The site on this Staphylococcus N-acetyltransferase posed a mixed chemical problem. Its strands and helices offered hydrophobic side chains, while its loops carried lysine, aspartate and exposed backbone. A binder had to cover the nonpolar surface without burying polar groups that lacked partners.

Target sequence: MAEIKHGHNKFYVGDSEENPDAEMTYVPTGKDKIIIDHTGVDESLRGQGIAKQLVEAGVNYARENDIKILATCPFAKQVLEETPEYHDVLLKG

Starting antibody Fv: VH: QVQLQQSGAELVRPGTSVKVSCKASGYTFTSHLMQWIKQRPGQGLEWIGVIVPKYDVMDYNANFKGKATLTADKSSSIVYMQLSSLTSDDSAVYFCARNANYKDPYLDYWGQGTTLTVSS VL: DVVMTQTPLSLPVSLGDQASISCSSSQSLLKNNIHLSHHWYLQKPGQSPKLLIYKESNRFSGVPDRFSGSGSGTYFTLKISRVEAEDLGVYFCSQTLMTVTTFGGGTKLEIK

Predicted structure:
């Protein structure tokens, strides 16, 4: 199981925030919105559902802080749109 | 060599609208956010809102929702702030200021300010 | 909303004095899930504010080393080891909640 950590405007996996094994980055746009703009998973970790776990971490963060999510990253956008349980925090387009 | 050049002073009547501009140079316009700050004489600094030019996304202080509208023209590297339904309470100096970057929201460069006077 | 409270409101000094300005926040800036940080700005007469200290203690480019920032949580301090004429003006502390900036009321550093 991957341990997902909350870094500076990101969620990540690995020992280094600066060079993580996997990450999902976001841009804060005030106090109640973020834009998820990048998701990356190291080749050695692909196929383990880590990118979906990163999106879930972002959703939990948004819920806890009364934040809405707009996604421009194609992977995060697809996961958010296709998962009805996440629609409470999703900003549509 | 980062520079934020704001439009000149405005003297306007109550009930009208005004549009203040902030032209950015010396950096990649879409790599930074732009914020607007109000300063009345004898009062401190008040955050108005932020625009994310890359994604055309805005957020506002609740006190300025319906009052301020932020837009950006990426081709000219200009951010605009429109203030509507002007009253004497809107008389102030208005600053644009950019975020240091997406990860660090402190305001590293500021425009020179635009003085707005609403004659009652 | 986070309220930033500065003391003193006015700080008269002689050139060469040490100066110290305090800033407190209505809630802790150490929240792990929200990237809150504390900053200092100087507004000289007739000018826009300029960044001095970012993220509690980092001097911005071109800021002399006589300026130092410290603090964490709810209490923050700006110190000027030897005040010079160019240091006179109004000092604002601020915090950022994501990109929302809340400012303190200002401290005017002025000659006695």
């Amino acid at each position: 199981m991957a341990e997902i950590k909350h870094g500076h405007n990101k969620f990540y996996v690995g020992d280094s925030e600066e060079n993580p094994d996997a990450e999902m980055t976001y841009v804060p746009t005030g106090k109640d919105k973020i834009i998820i703009d990048h998701t990356g998973v190291d080749e050695s970790l692909r196929g383990q559902g880590i990118a979906k776990q990163l999106v879930e971490a972002g959703v939990n963060y948004a819920r806890e802080n009364d934040i809405k999510i707009l996604a421009t990253c194609p992977f995060a956008k697809q996961v958010l749109e296709e998962t009805p349980e996440y629609h409470d925090v999703l900003l549509k387009g | 060599q980062v520079q934020l050049q704001q439009s000149g002073a405005e003297l306007v009547r109550p009930g009208t609208s005004v549009k203040v501009s902030c032209k950015a140079s010396g950096y990649t316009f879409t790599s930074h956010l732009m914020q607007w700050i109000k300063q009345r004489p004898g009062q401190g600094l008040e955050w108005i809102g932020v625009i994310v030019p890359k994604y055309d996304v805005m957020d506002y202080n609740a006190n300025f929702k319906g009052k301020a509208t932020l837009t950006a023209d990426k081709s000219s590297s200009i951010v605009y702030m429109q203030l509507s339904s002007l009253t004497s309470d809107d008389s102030a100096v208005y600053f644009c200021a950019r975020n240091a970057n997406y990860k660090d929201p402190y305001l590293d460069y500021w425009g020179q300010g635009t003085t707005l006077t609403v004659s009652s | 909303d986070v309220v930033m409270t500065q003391t003193p409101l006015s700080l008269p000094v002689s050139l060469g004095d040490q100066a110290s300005i305090s800033c407190s926040s209505s809630q802790s800036l150490l929240k792990n899930n929200i990237h809150l940080s504390h900053h200092w700005y100087l507004q000289k007469p007739g000018q826009s504010p300029k960044l001095l200290i970012y993220k509690e203690s980092n001097r911005f480019s071109g800021v002399p080393d006589r300026f130092s920032g410290s603090g964490s949580g709810t209490y923050f301090t700006l110190k000027i080891s030897r005040v010079e004429a160019e240091d006179l003006g109004v000092y604002f502390c601020s915090q950022t909640l994501m990109t929302v900036t809340t400012f303190g009321g200002g401290t005017k550093l002025e000659i006695k």

Heavy- and light-chain residues carry the prefixes H: and L:, and target residues have none. Numbering is sequential along each chain. Every structure and binding effect here was predicted by computer rather than measured.

At the start, CDR-H2 lay against T29, K33 and I35, CDR-H3 reached H8, N9 and V27, and CDR-L3 met the loop around G30. A script chose the mutations, and each step was compared with the working design, the best so far.

## Step 1: H:D59L and L:I34L

With H:D59L in CDR-H2 and L:I34L in CDR-L1, predicted affinity fell sharply. H:D59 had touched G30 and formed a salt bridge with K33, despite the like charge of D32 nearby, while L:I34 had rested on Y61. The mutant could not be placed reliably on the target. Losing the salt bridge was a plausible cause, but neither mutation was tested alone.

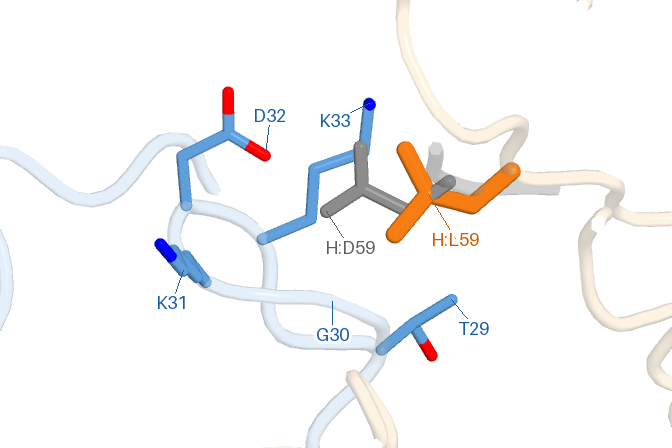
H:D59L near G30, D32 and K33, with the old side chain in gray, the new one in orange and target residues in blue. Only one of the repeated predictions is pictured each time, with dashes for its possible hydrogen bonds; the description keeps to bonds found in a majority of the models.

## Step 2: L:M98L

L:M98L, in CDR-L3, ranked lower. Methionine had spanned P28, K31 and I67, whereas the shorter, branched leucine reached only P28. A hydrogen bond appeared between H:Y55 and D37, but in this setting it apparently did not offset the lost packing. The starting design was kept.

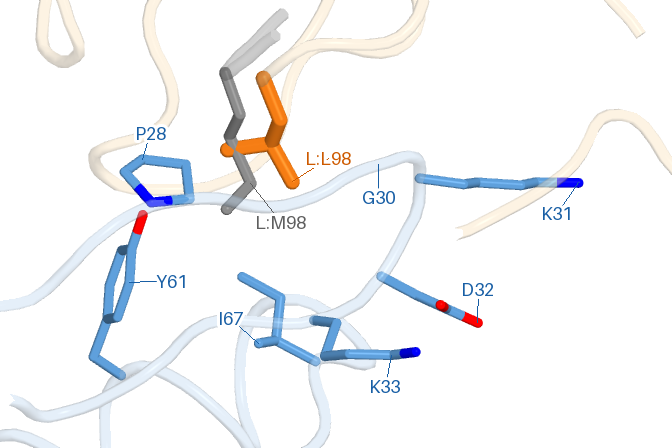
L:M98L beside P28, K31 and I67.

## Step 3: H:K103G and L:V100Y

Combining H:K103G in CDR-H3 with L:V100Y in CDR-L3 raised predicted affinity substantially. The lysine had packed against H8 and hydrogen-bonded to it through the backbone, but it also sat near the positive K10. Glycine removed that like-charge pairing and only grazed N9 and P28. L:Y100 kept valine's contact with K31, though not with G30.

Elsewhere, H:L33 settled on V27, and H:Y55 hydrogen-bonded to D37. Less repulsion and a closer fit may both have helped, though credit could not be divided between the mutations. Both entered the working design.

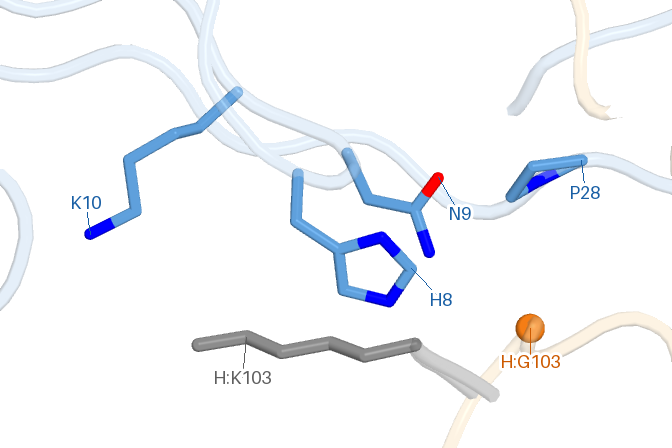
H:K103G near H8, N9, K10 and P28.

## Step 4: H:G103Y

H:G103Y ranked worse and was dropped. Tyrosine packed against H8 and N9 and made backbone hydrogen bonds to both, far more than glycine had offered. The contacts therefore did not explain the loss. The loop may have benefited from glycine's small size or backbone freedom.

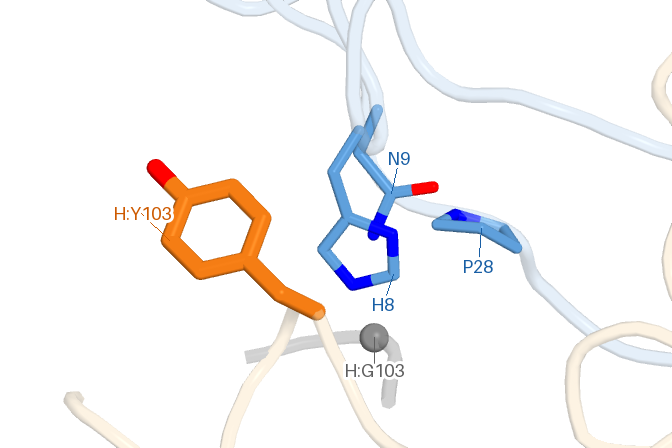
H:G103Y beside H8 and N9.

## Step 5: H:G103E

Predicted affinity fell with H:G103E. Glutamate recovered the packing and backbone hydrogen bond that lysine had made with H8, but formed no salt bridge with K10. Since both an acidic and an aromatic residue trailed glycine, size or flexibility seemed to matter beyond charge. Glycine stayed.

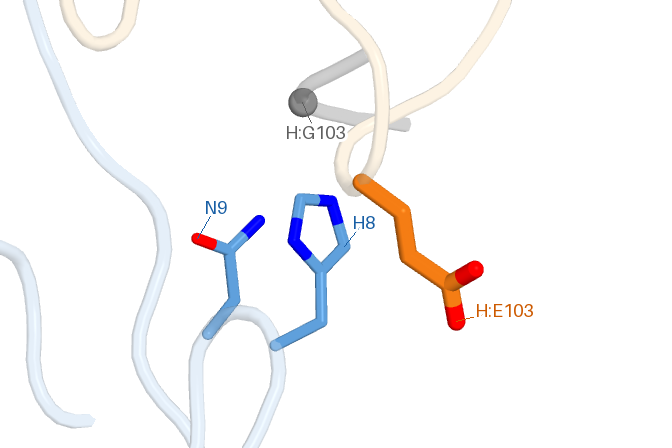
H:G103E near H8 and N9, with the old binder laid onto the new pose.

## Step 6: H:L33F and H:Y55W

The pairing of H:L33F in CDR-H1 and H:Y55W in CDR-H2 was far inferior by the score. Phenylalanine still met V27. Tryptophan added V27 to tyrosine's contacts with I35, D37 and T72, but lost the hydrogen bond to D37. H:V50 and H:V52 both left T29, and H:V52 also left I35, suggesting that the larger rings together pushed their neighbors off the strands. Neither was kept.

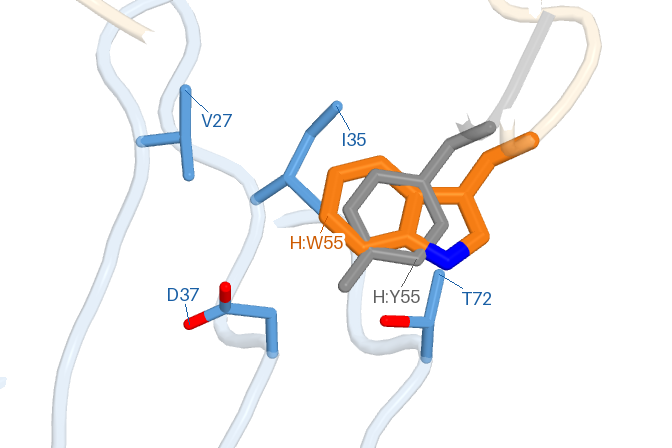
H:Y55W among V27, I35, D37 and T72.

## Step 7: L:M98L

Tried on the design from step 3, L:M98L ranked higher. This time leucine retained P28, K31 and I67 and added D32. L:Y100 gained a backbone-to-backbone hydrogen bond with G30, although L:I34 slipped off Y61. The contrast with step 2 suggested that the intervening mutations had positioned CDR-L3 so that leucine could fit. It was carried forward.

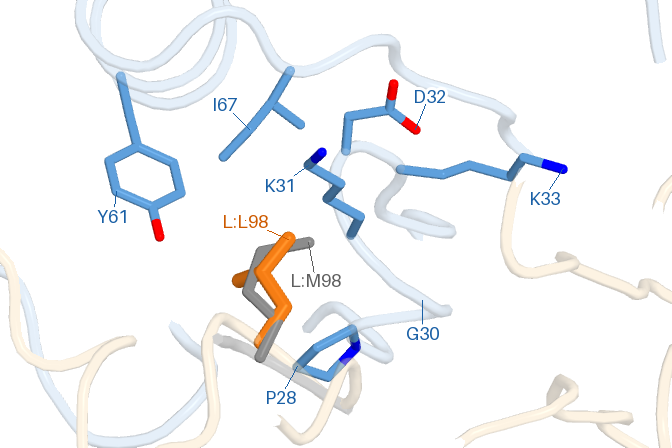
L:M98L beside P28, K31, D32 and I67.

## Step 8: H:L33M and H:Y102T

H:L33M, together with H:Y102T in CDR-H3, lowered predicted affinity. Both original residues had packed against V27. Threonine still did, but methionine only brushed V27, P28 and T29, and L:L98 lost D32. Looser coverage of V27 was a possible cause, and the pair was discarded.

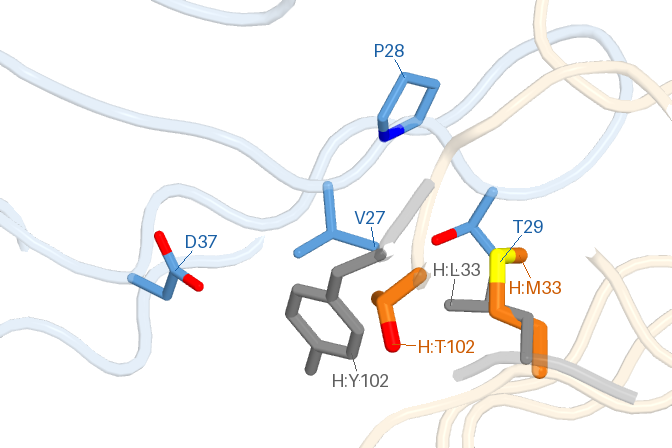
H:L33M and H:Y102T around V27, P28 and T29.

## Step 9: H:Y55T and H:G103M

The design carrying H:Y55T and H:G103M ranked far worse. H:Y55 had covered I35 and T72 and hydrogen-bonded to D37, while H:G103 by now made a backbone hydrogen bond to N9. No trustworthy complex emerged for the mutant. Threonine's short reach or added bulk at H:103 could each have contributed, and both mutations were dropped.

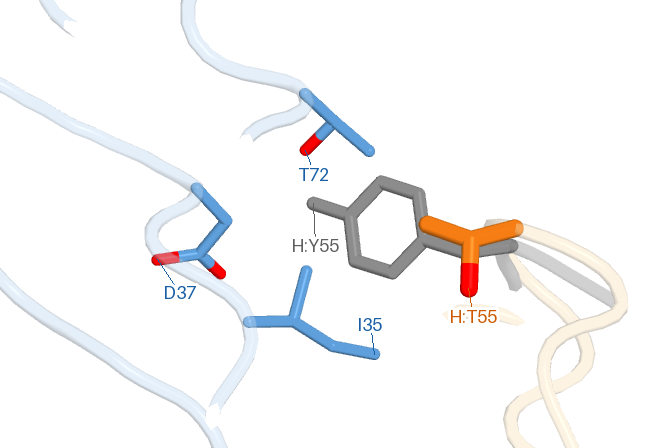
H:Y55T near I35, D37 and T72.

## Step 10: L:H35N and L:K55L

Predicted affinity rose with L:H35N in CDR-L1 and L:K55L in CDR-L2. Histidine had hydrogen-bonded to Y61 and leaned on N65. Asparagine, whose amide can both donate and accept, hydrogen-bonded to both helix residues and packed against Y61. L:K55 had only skimmed H8, and leucine made no lasting contact.

The contact from L:L98 to D32 and the backbone bond from L:Y100 to G30 were lost. Better polar pairing on the helix was a plausible source of the gain, but it was not isolated. Both mutations joined the working design.

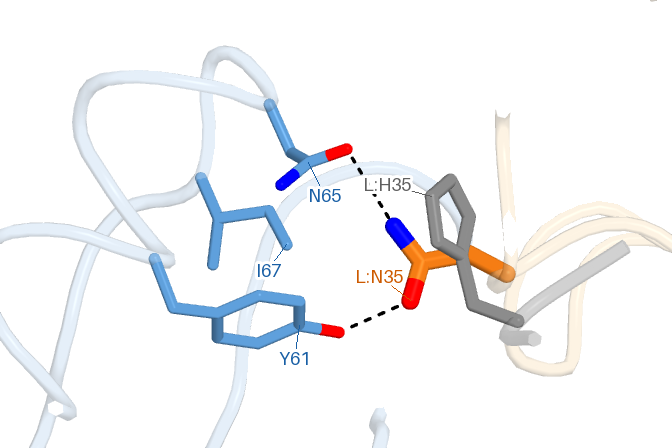
L:H35N beside Y61 and N65.

## Step 11: H:Y102T and L:L36I

H:Y102T with L:L36I, in CDR-L1, ranked about the same. Threonine traded tyrosine's packing on V27 for a backbone hydrogen bond to N9, and L:T99 lost its bond to the P28 backbone. Neither residue at L:36 held a steady target contact. The tolerance of threonine hinted that H:L33M had been the liability in step 8, though the backgrounds differed. The working design was unchanged.

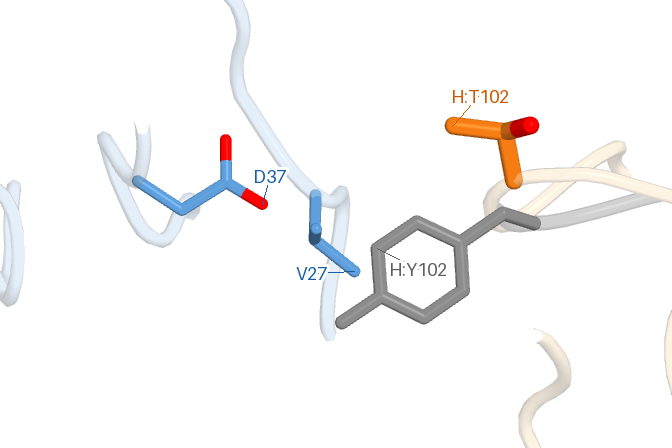
H:Y102T near V27 and D37.

## Step 12: H:V52Y and L:I34H

H:V52Y in CDR-H2, paired with L:I34H, was inferior by the score. Valine had nestled among V27, T29 and I35, and tyrosine lost T29. Histidine packed on H6, which isoleucine had scarcely reached. H:Y55 switched its hydrogen bond from D37 to T72, H:V57 left L70, and H:W47 left G30. The larger ring may have displaced CDR-H2, although the mutations were not separated. Neither was retained.

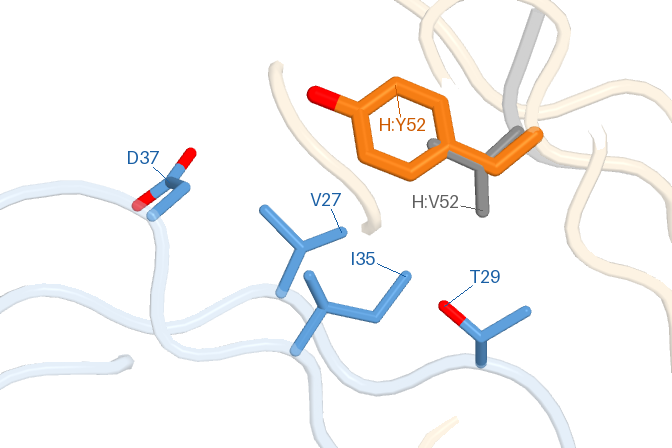
H:V52Y among V27, T29, I35 and D37.

## Step 13: H:Y55S

On its own, H:Y55S reduced predicted affinity. Serine kept a hydroxyl but lost the bond to D37 and made only faint contact with I35 and T72. H:W47 left G30, while H:D59 gained packing on K33. Tyrosine, which stayed, seemed to suit this spot because its ring covered the surface while delivering a hydroxyl to the aspartate.

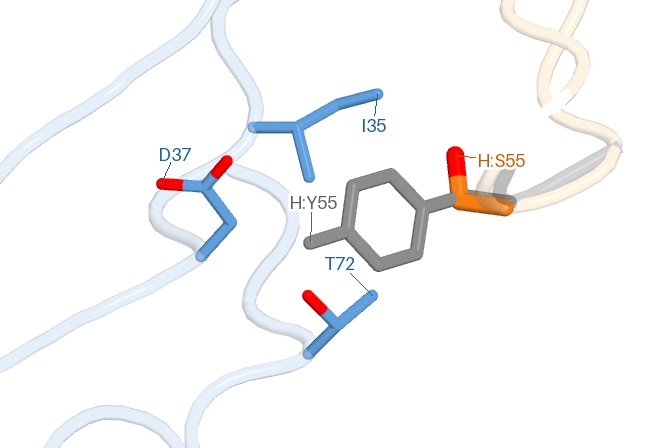
H:Y55S near I35, D37 and T72.

## Step 14: L:N33V

L:N33V, in CDR-L1, left the ranking essentially unchanged. Asparagine had only grazed N65, and valine had no persistent contact. L:K31 gained a salt bridge with D66, L:N32 bonded to the N65 backbone, and H:D59 packed on K33, but L:N35 lost its bond to N65. These shifts may have cancelled out, and the mutation was not adopted.

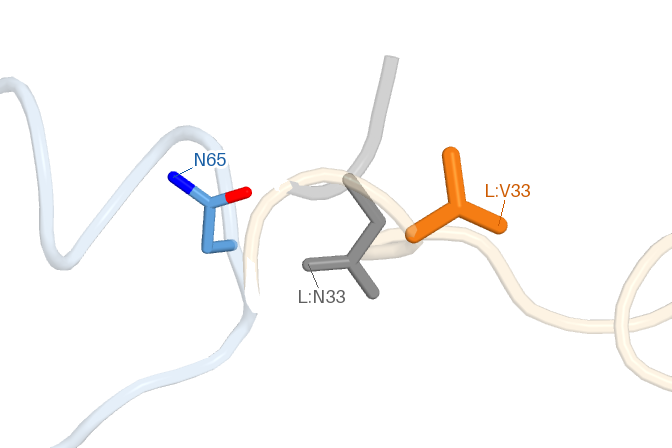
L:N33V near N65.

## Step 15: H:M58W and L:L98I

Predicted affinity dropped steeply with H:M58W in CDR-H2 and L:L98I. Tryptophan preserved the backbone hydrogen bond to K33. Isoleucine touched the whole stretch from P28 to D32 but gave up I67. The light chain gained contacts with Y61, N65 and G30, while H:W47 lost G30 and both H:V50 and H:D59 lost T29. The binder may have shifted at the heavy chain's expense, though neither mutation could be blamed alone. Both were discarded.

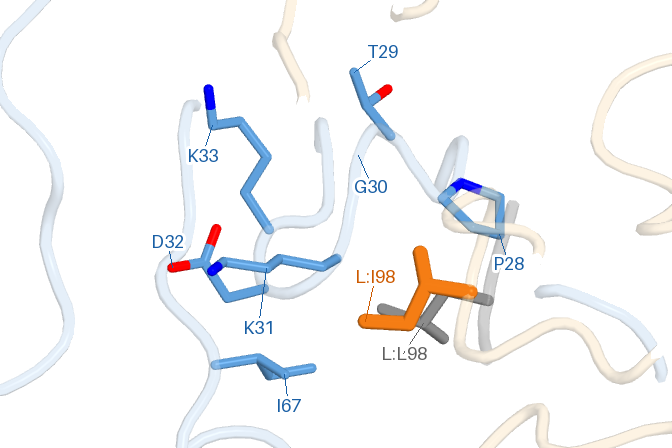
L:L98I beside the P28 to K33 stretch and I67.

## Step 16: H:Y102D

H:Y102D ranked level with the working design and was not adopted. Aspartate gave up the packing on V27 and sat near the like-charged D37, and L:T99 lost its bond to the P28 backbone. The contacts did not explain why this cost so little, but, as in step 11, the ring appeared dispensable.

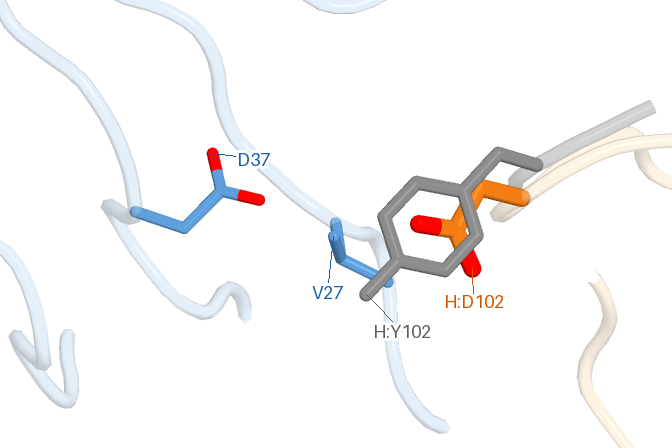
H:Y102D near V27 and D37.

## The final design

The best design overall came from step 10 and carried H:K103G, L:H35N, L:K55L, L:M98L and L:V100Y. It ranked far better than the start, and its interface was modelled with confidence.

Final sequence: VH: QVQLQQSGAELVRPGTSVKVSCKASGYTFTSHLMQWIKQRPGQGLEWIGVIVPKYDVMDYNANFKGKATLTADKSSSIVYMQLSSLTSDDSAVYFCARNANYGDPYLDYWGQGTTLTVSS VL: DVVMTQTPLSLPVSLGDQASISCSSSQSLLKNNINLSHHWYLQKPGQSPKLLIYLESNRFSGVPDRFSGSGSGTYFTLKISRVEAEDLGVYFCSQTLLTYTTFGGGTKLEIK

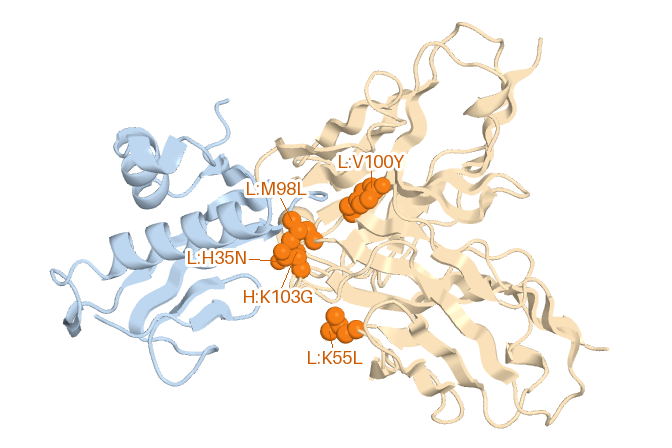
The whole final complex, with the target in pale blue, the binder in pale orange and side chains that differ from the start as orange spheres.

## What the target wanted

The predictions favored compact hydrophobic residues at H:33, H:50, H:52 and H:57 over V27, T29, I35 and L70, with tyrosine at H:55 reaching D37. They favored glycine at H:103 beside N9. Aspartate at H:59 remained throughout, finally bonding to the K31 backbone, although its only replacement came in a pair.

On the light chain, the favored design placed leucine at L:98 against P28, K31 and I67, a fit that depended on its surroundings. L:T99 bonded to the P28 and G30 backbone, L:Y100 covered G30 and K31, and a small amide at L:35 paired with Y61 and N65. H:102 and L:33 tolerated change without gain.

The predictions disfavored side chains at H:103, shrinking H:Y55, and combinations that put larger aromatics into CDR-H2. Added contacts at a mutated residue were a poor guide, especially when its neighbors lost their hold on T29 and G30.